# Side-chain recognition between a minibinder and DNA polymerase III epsilon

The target is the epsilon subunit of DNA polymerase III from Microvirga.

Target sequence: MRLTFRGFDVLFVDVEASGLSSASFPIEIGWVLDDEAEPESFLIRPHATWHFDTGWSTQSAAIHGIRPAMLDADGLSVEEACTRLDAATSGRLVVSDAPQHDDWWLGRLYAAAGRRKSWPVGDVERLYGGLAQEAELNPQEAARLLTLVEQIYPHPHRAGPDALRLAKAARVLSDPAFREQIHGQ

Starting binder sequence: MEEYDEEGNRLVAKGKKNGYVLKAAKTDDGEIYLYLYPEDDPDSEFVEPLNMSEEDAKKYVRRLGRR

Folding the sequences together gives this model.
């Protein structure tokens, strides 16, 4: 289902990074517009201005499982990545579960490409609140539904599937038929 | 010529779509916020900080809605 809030398209985004330090850089981006379609995702080839010695965390790599060789072999250039993101986000509300961190890593991506990022990353929790209010769910009902989605959909720390979890949570708050489907699982 | 909304915030951009008002406005703290509310129920608002320049906020609002 193509997810909307008050008649506006919503794009769910997730960013995987090389680490958590100030030297970290984005390594994978994923996003979802339709929760029943395959998530969009891609790796990012490290830009020459990014420094592996200070930016790459082996602890983070143990979590996401992305190796440097994968980035070199399969990653998009920073310019190709920004082109795809600009096209995907145009005219849409964009949300993530870590908007400050994701916006910072996306800022690094756009700076490396020499481009301006002209779209904001909003907090998905505010969206969930708005959806629950429109569905006339009280806070306890909404929290129970969100917990159920977390139990059903995996969190593999990869950008595509992680973005899909955010979209499924929005779907469960907005679609009574979907609630019936996941209760039968 | 600066325009202000009903709450006294400086209006950066305003649009309308499907019975909803989409507005970017600058508050006293200098931050720009996105407001999204039904035309017939303005108290039911969704608010999100934009963390962007006024120029970018105008472009963003125009892309989201119609003028």
């Amino acid at each position: 289902m193509r997810l909307t809030f008050r008649g506006f398209d919503v794009l769910f985004v997730d960013v995987e990074a090389s680490g958590l330090s100030s030297a970290s850089f984005p390594i994978e981006i994923g996003w979802v517009l339709d929760d029943e379609a395959e998530p969009e995702s891609f790796l990012i080839r490290p830009h020459a201005t990014w420094h592996f010695d200070t930016g790459w965390s082996t602890q983070s790599a143990a979590i996401h499982g992305i190796r440097p060789a994968m980035l070199d072999a399969d990653g998009l250039s920073v310019e190709e990545a920004c082109t795809r993101l600009d096209a995907a986000t145009s005219g849409r509300l964009v949300v993530s579960d870590a908007p400050q961190h994701d916006d910072w890593w996306l800022g690094r991506l756009y700076a490396a490409a020499g481009r301006r990022k002209s779209w904001p990353v909003g907090d998905v929790e505010r969206l969930y609140g708005g959806l629950a209010q429109e569905a006339e769910l009280n806070p306890q009902e909404a929290a129970r539904l969100l917990t159920l989605v977390e139990q059903i959909y995996p969190h593999p720390h990869r950008a595509g599937p992680d973005a899909l979890r955010l979209a499924k949570a929005a779907r469960v708050l907005s679609d009574p038929a979907f609630r019936e489907q996941i209760h039968g699982q | 010529m600066e325009e202000y909304d009903e709450e006294g915030n400086r209006l950066v951009a305003k649009g309308k779509k499907n019975g909803y008002v989409l507005k970017a406005a600058k508050t006293d703290d200098g931050e720009i916020y996105l407001y999204l509310y039904p035309e017939d129920d303005p108290d039911s608002e969704f608010v999100e900080p934009l963390n962007m320049s006024e120029e970018d906020a105008k472009k963003y609002v125009r892309r989201l809605g119609r003028r």

All structures and outcomes here are computational predictions, unconfirmed by experiment.

Round 1 makes the binder mutations F46->Q/Y60->F, in strand 4 and the helix, and predicted affinity decreases sharply. Originally, F46 lies against target F5 and R126, while Y60 rests on target P120 and hydrogen-bonds to the backbone of R92. The variant gives up an aromatic ring and a hydroxyl, but it cannot be placed reliably on the target, and either loss could be responsible.

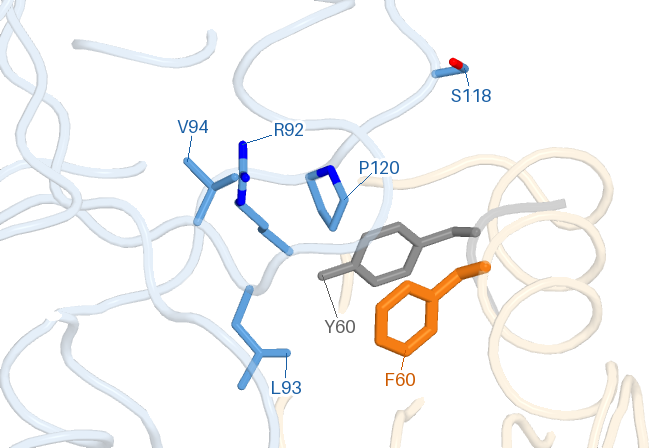
Y60->F, overlaid on the earlier design's pose near target R92 and P120, with the old side chain gray, the new one orange and target residues blue. Each close-up shows one of several predicted models, with close polar atoms joined by dashes; only those that persist from model to model count as bonds in the text.

Round 2 introduces L36->I in strand 3, and the design ranks higher, becoming the running best. The residue keeps its contacts with target R6 and F8, including a backbone hydrogen bond to R6, and trades target F5 for L93. Branching closer to the backbone may suit this hydrophobic patch better.

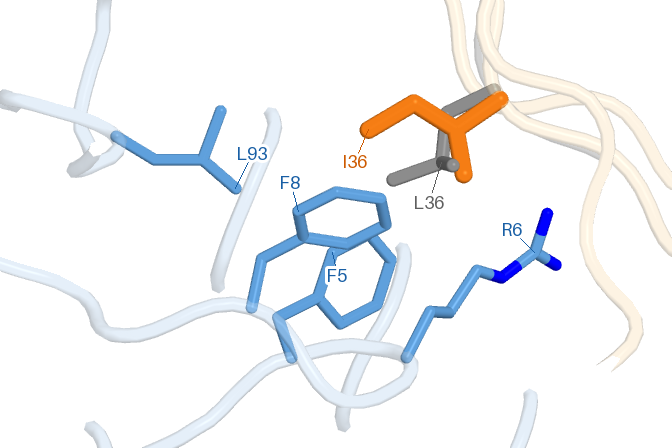
L36->I among target F5, R6, F8 and L93.

With F46->L in round 3, the design is expected to be a much weaker binder. The ring that met target F5 and R126 is gone, and no dependable binding arrangement emerges. Since leucine is also nonpolar, the site probably needs the size or flat face of phenylalanine, which suits both aromatic and arginine neighbors.

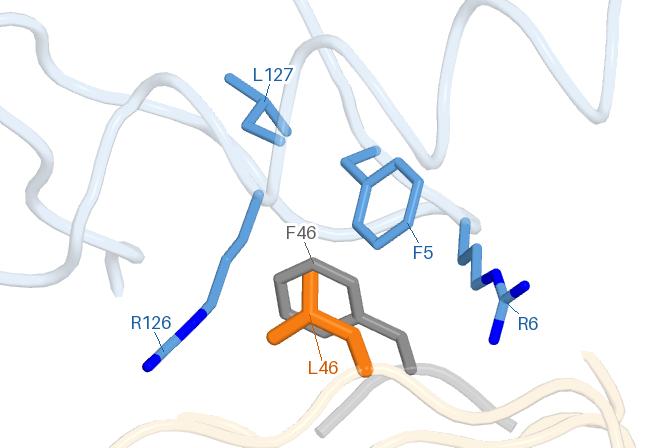
F46->L near target F5 and R126.

Round 4 combines S44->L/D56->Y, in a loop and the helix, and ranks far lower. Binder position 44 keeps its backbone hydrogen bond to target R6 but loses the side-chain one. Y56 lies against target R116 and S118, where aspartate formed a salt bridge to R116. Two arginines thus lose polar partners, which plausibly explains the drop.

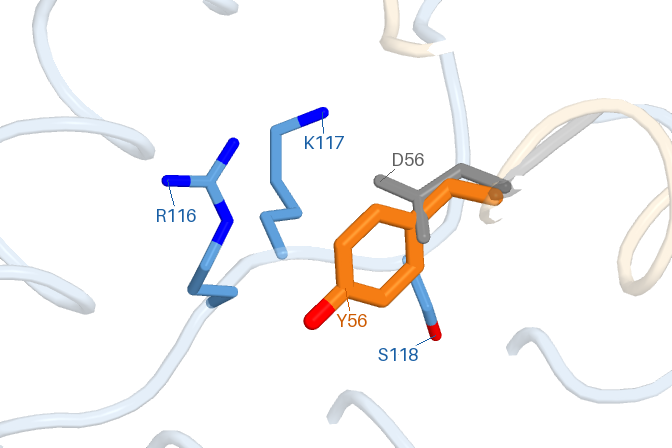
D56->Y beside target R116, K117 and S118.

In round 5, L64->F in the helix decreases predicted affinity. Phenylalanine touches the same target residues as leucine: F8, G91, R92 and L93. Elsewhere, some contacts form while binder S44 loses a hydrogen bond to target R6. The contacts offer no clear explanation, though the ring may fit less comfortably.

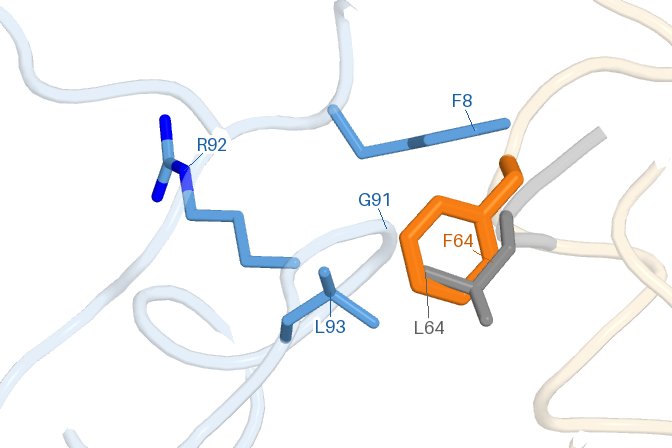
L64->F against target F8, G91, R92 and L93.

Round 6 brings Y20->R/V47->T, in strands 2 and 4, and predicted affinity decreases steeply. Binder Y20 had leaned on target R6, whereas V47 only grazed target R126. Placing one arginine beside another could cause repulsion, but the variant's position on the target is uncertain and the two effects cannot be separated.

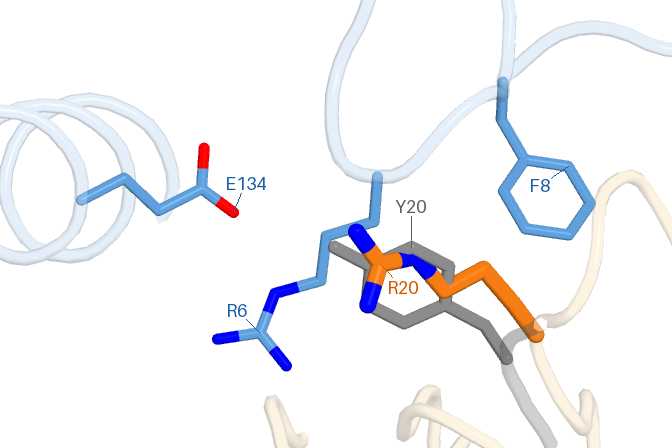
Y20->R near target R6, F8 and E134.

The pair E48->F/R67->K, in strand 4 and at the C-terminus, ranks much lower in round 7. F48 retains glutamate's contact with target G122 and adds V95, while K67 loses arginine's hold on target G91. Binder F46 and V47 also gain contacts, so more touching is evidently no guarantee of improvement, and the cause remains unclear.

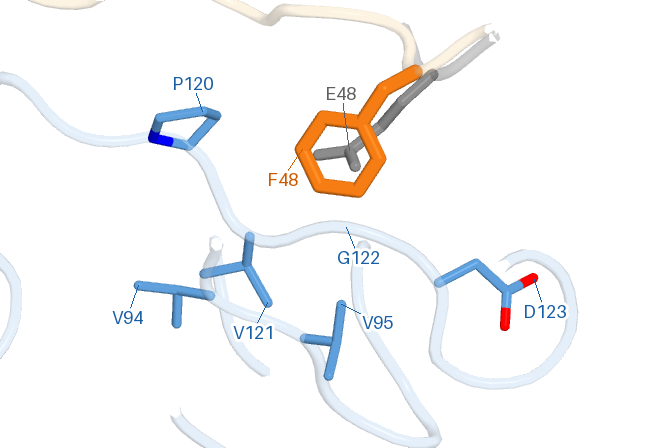
E48->F near target V95, G122 and D123.

Round 8 tests S44->D/G65->V, and predicted affinity increases. D44 preserves the backbone hydrogen bond to target R6, replaces serine's side-chain bond with a salt bridge, and hydrogen-bonds to target Q133. Binder F46 also reaches target L127, and binder E48 bonds to the backbone of target D123. Helix position 65 has no lasting target contact before or after, so the charge pair is the likelier cause, although it is not isolated. Both mutations join I36 in the running best.

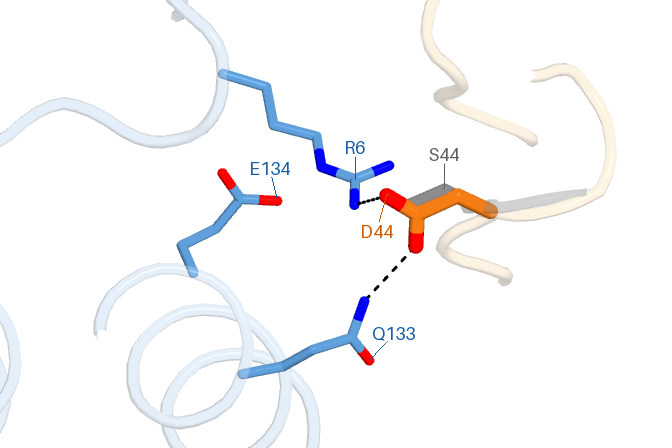
S44->D with target R6, Q133 and E134.

After L22->W/D56->W in round 9, a far weaker binder is expected. In strand 2, W22 meets target F8 as leucine did. W56 touches target R116 and S118 but cannot keep the salt bridge to R116. Binder I36 and L50 also lose contact with target L93 and P120, respectively, suggesting that added bulk compounds the loss of charge.

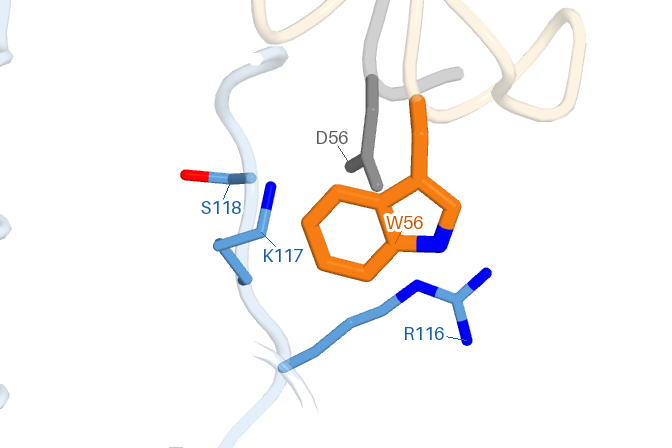
D56->W beside target R116, K117 and S118.

Round 10 pairs N18->P/L64->N, and the design ranks far below the running best. Proline removes the hydrogen bond from binder loop residue 18 to the backbone of target G7, although binder K17 takes it over. N64 keeps only target F8 from leucine's patch, and binder Y60 loses its bond to target R92. A polar amide probably suits this patch poorly, but proline may contribute too.

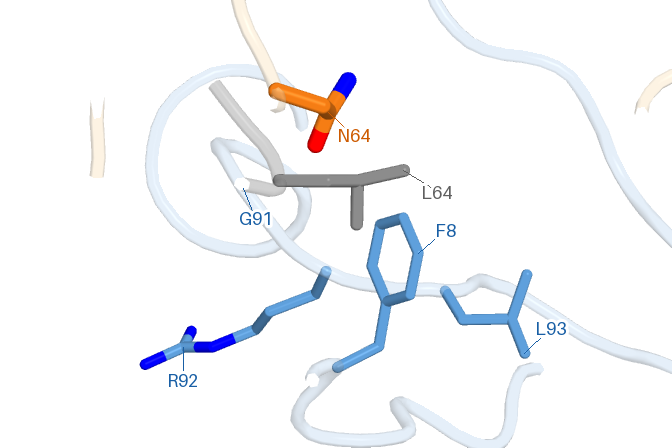
L64->N near target F8, G91, R92 and L93.

Predicted affinity decreases greatly with P38->F/R67->Y in round 11. In strand 3, P38 only brushed target R6, and phenylalanine finds no steady partner. By now binder R67 lies along target G91 and R92 and hydrogen-bonds to the backbone of S90; tyrosine keeps just G91. Hydrogen bonds from binder N51 and Y60 also disappear, so the damage may be distributed.

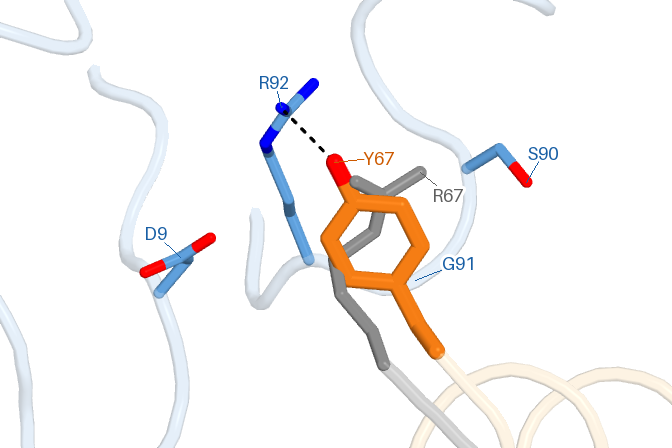
R67->Y near target D9, S90, G91 and R92.

Round 12 makes I36->F/R67->T and ranks much lower. F36 keeps isoleucine's partners and regains target F5, but T67 disengages from the target. In strand 4, binder E48 and P49 lose contacts with target G122, D123 and R126. Either the larger ring shifting the sheet or the shortened terminal side chain could account for this.

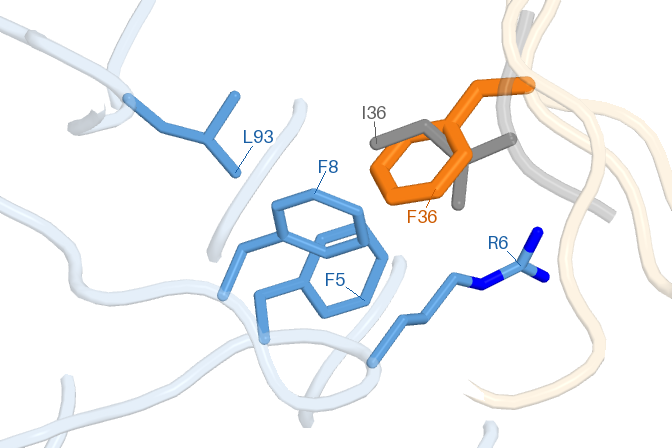
I36->F among target F5, R6, F8 and L93.

In round 13, D44->L alone is expected to give a weaker binder. The backbone hydrogen bond to target R6 survives, but the salt bridge and the bond to target Q133 are lost. Because binder V65 is still present, this supports a contribution from aspartate itself in round 8.

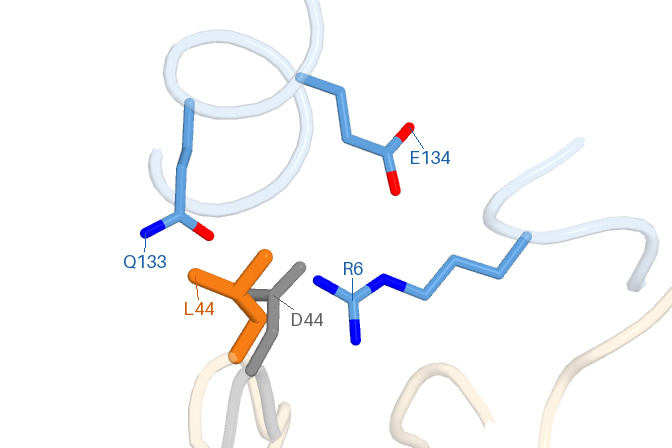
D44->L with target R6, Q133 and E134.

Round 14 introduces D56->G, and predicted affinity decreases sharply. The salt bridge to target R116 and the contact with S118 vanish, and binder M52, Y60 and R67 lose interactions too. Glycine may loosen the helix, but the tyrosine, tryptophan and glycine variants all lack the negative charge, which points to the salt bridge as a common factor.

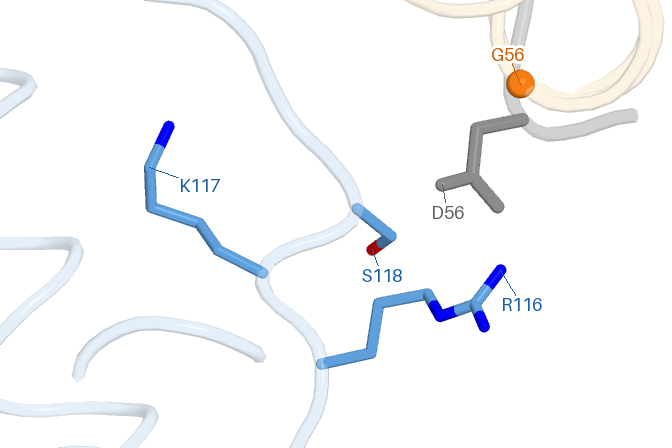
D56->G beside target R116, K117 and S118.

With Y60->S/R67->E, the round 15 design ranks lower. Serine hydrogen-bonds to the backbone of target S118 but gives up tyrosine's contacts with target R92 and P120. Glutamate makes no stable contact, even though it removes a positive charge close to target R92. Shorter reach at either position may be the cost.

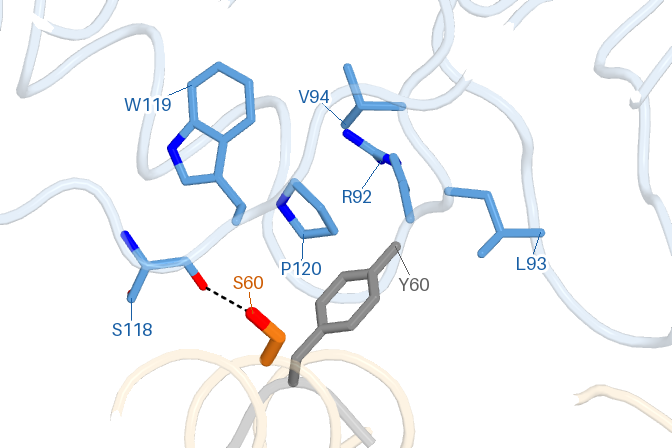
Y60->S near target R92, S118 and P120.

Round 16 applies M52->I/S53->D in the loop before the helix, and the result is expected to be a stronger binder. Isoleucine keeps methionine's contacts with target W119 and P120. Where serine had no steady partner in the running best, D53 forms a salt bridge to target R116, alongside binder D56. The added charge is a plausible cause, although isoleucine may also fit better. Both mutations are carried forward.

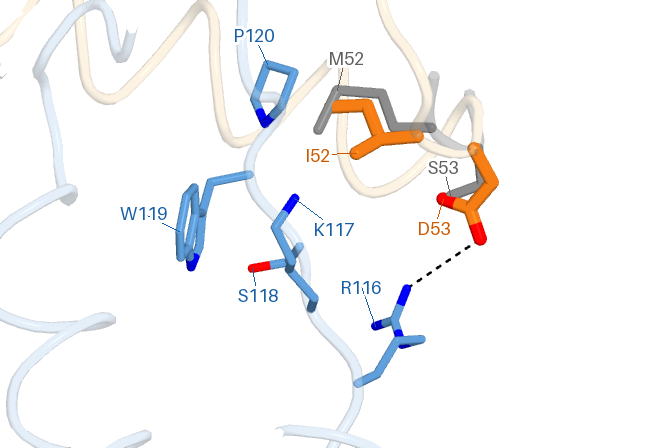
M52->I/S53->D beside target R116, W119 and P120.

In round 17, the helix mutations R63->A/R66->N leave predicted affinity about the same. R63 only skimmed target S90, G91 and S118, alanine still skims G91, and binder position 66 has no steady contact in either form. Binder E48 loses its hydrogen bond to target G122 without evident cost. Both arginines appear dispensable, and the running best is retained.

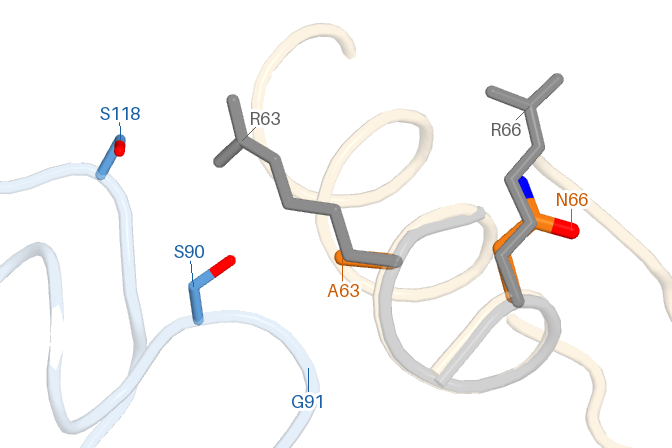
R63->A/R66->N with target S90, G91 and S118.

Round 18 tries I52->V/Y60->S, which ranks far lower. Both smaller residues still touch target P120, but valine no longer reaches target W119, and serine loses the hydrogen bond to the backbone of target R92. A new salt bridge from binder E55 to target R116 apparently cannot make up for the combined losses.

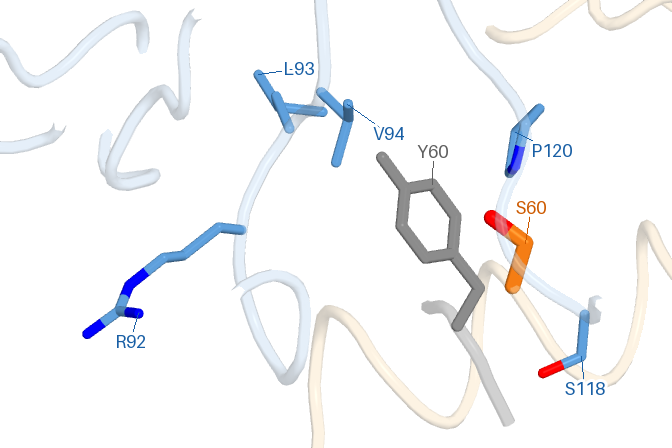
Y60->S near target R92, V94 and P120.

The overall best is the round 16 design, carrying L36->I/S44->D/M52->I/S53->D/G65->V. Its predicted affinity is far higher than that of the starting binder, and its interface is modelled with confidence.

Final binder sequence: MEEYDEEGNRLVAKGKKNGYVLKAAKTDDGEIYLYIYPEDDPDDEFVEPLNIDEEDAKKYVRRLVRR

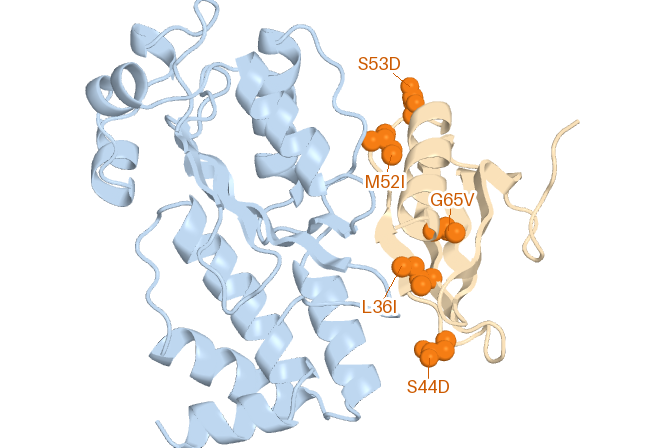
The whole final complex, with the target pale blue, the binder pale orange and side chains that differ from the start as orange spheres.

Against this target, the predictions favor closely fitted nonpolar contacts flanked by acidic residues. Binder I36 and L64 cover target F8 and L93 with medium-sized aliphatic side chains, and F46 presents a ring to target F5 and R126. Around target W119 and P120, the preferred design has I52 and Y60, although neither position is tested alone. Target R6 is best served by aspartate at binder position 44, with Y20 alongside, and target R116 by aspartate at 56 and probably at 53.

The predictions disfavor removing the acids at binder positions 44 and 56, replacing the ring at 46, or putting a ring at 64. Paired mutations also suggest avoiding a polar residue at 64, extra bulk at 22, 36 or 48, a positive charge at 20, shorter side chains at 52 and 60, and replacement of R67. Binder positions 63 and 66 appear the freest to vary.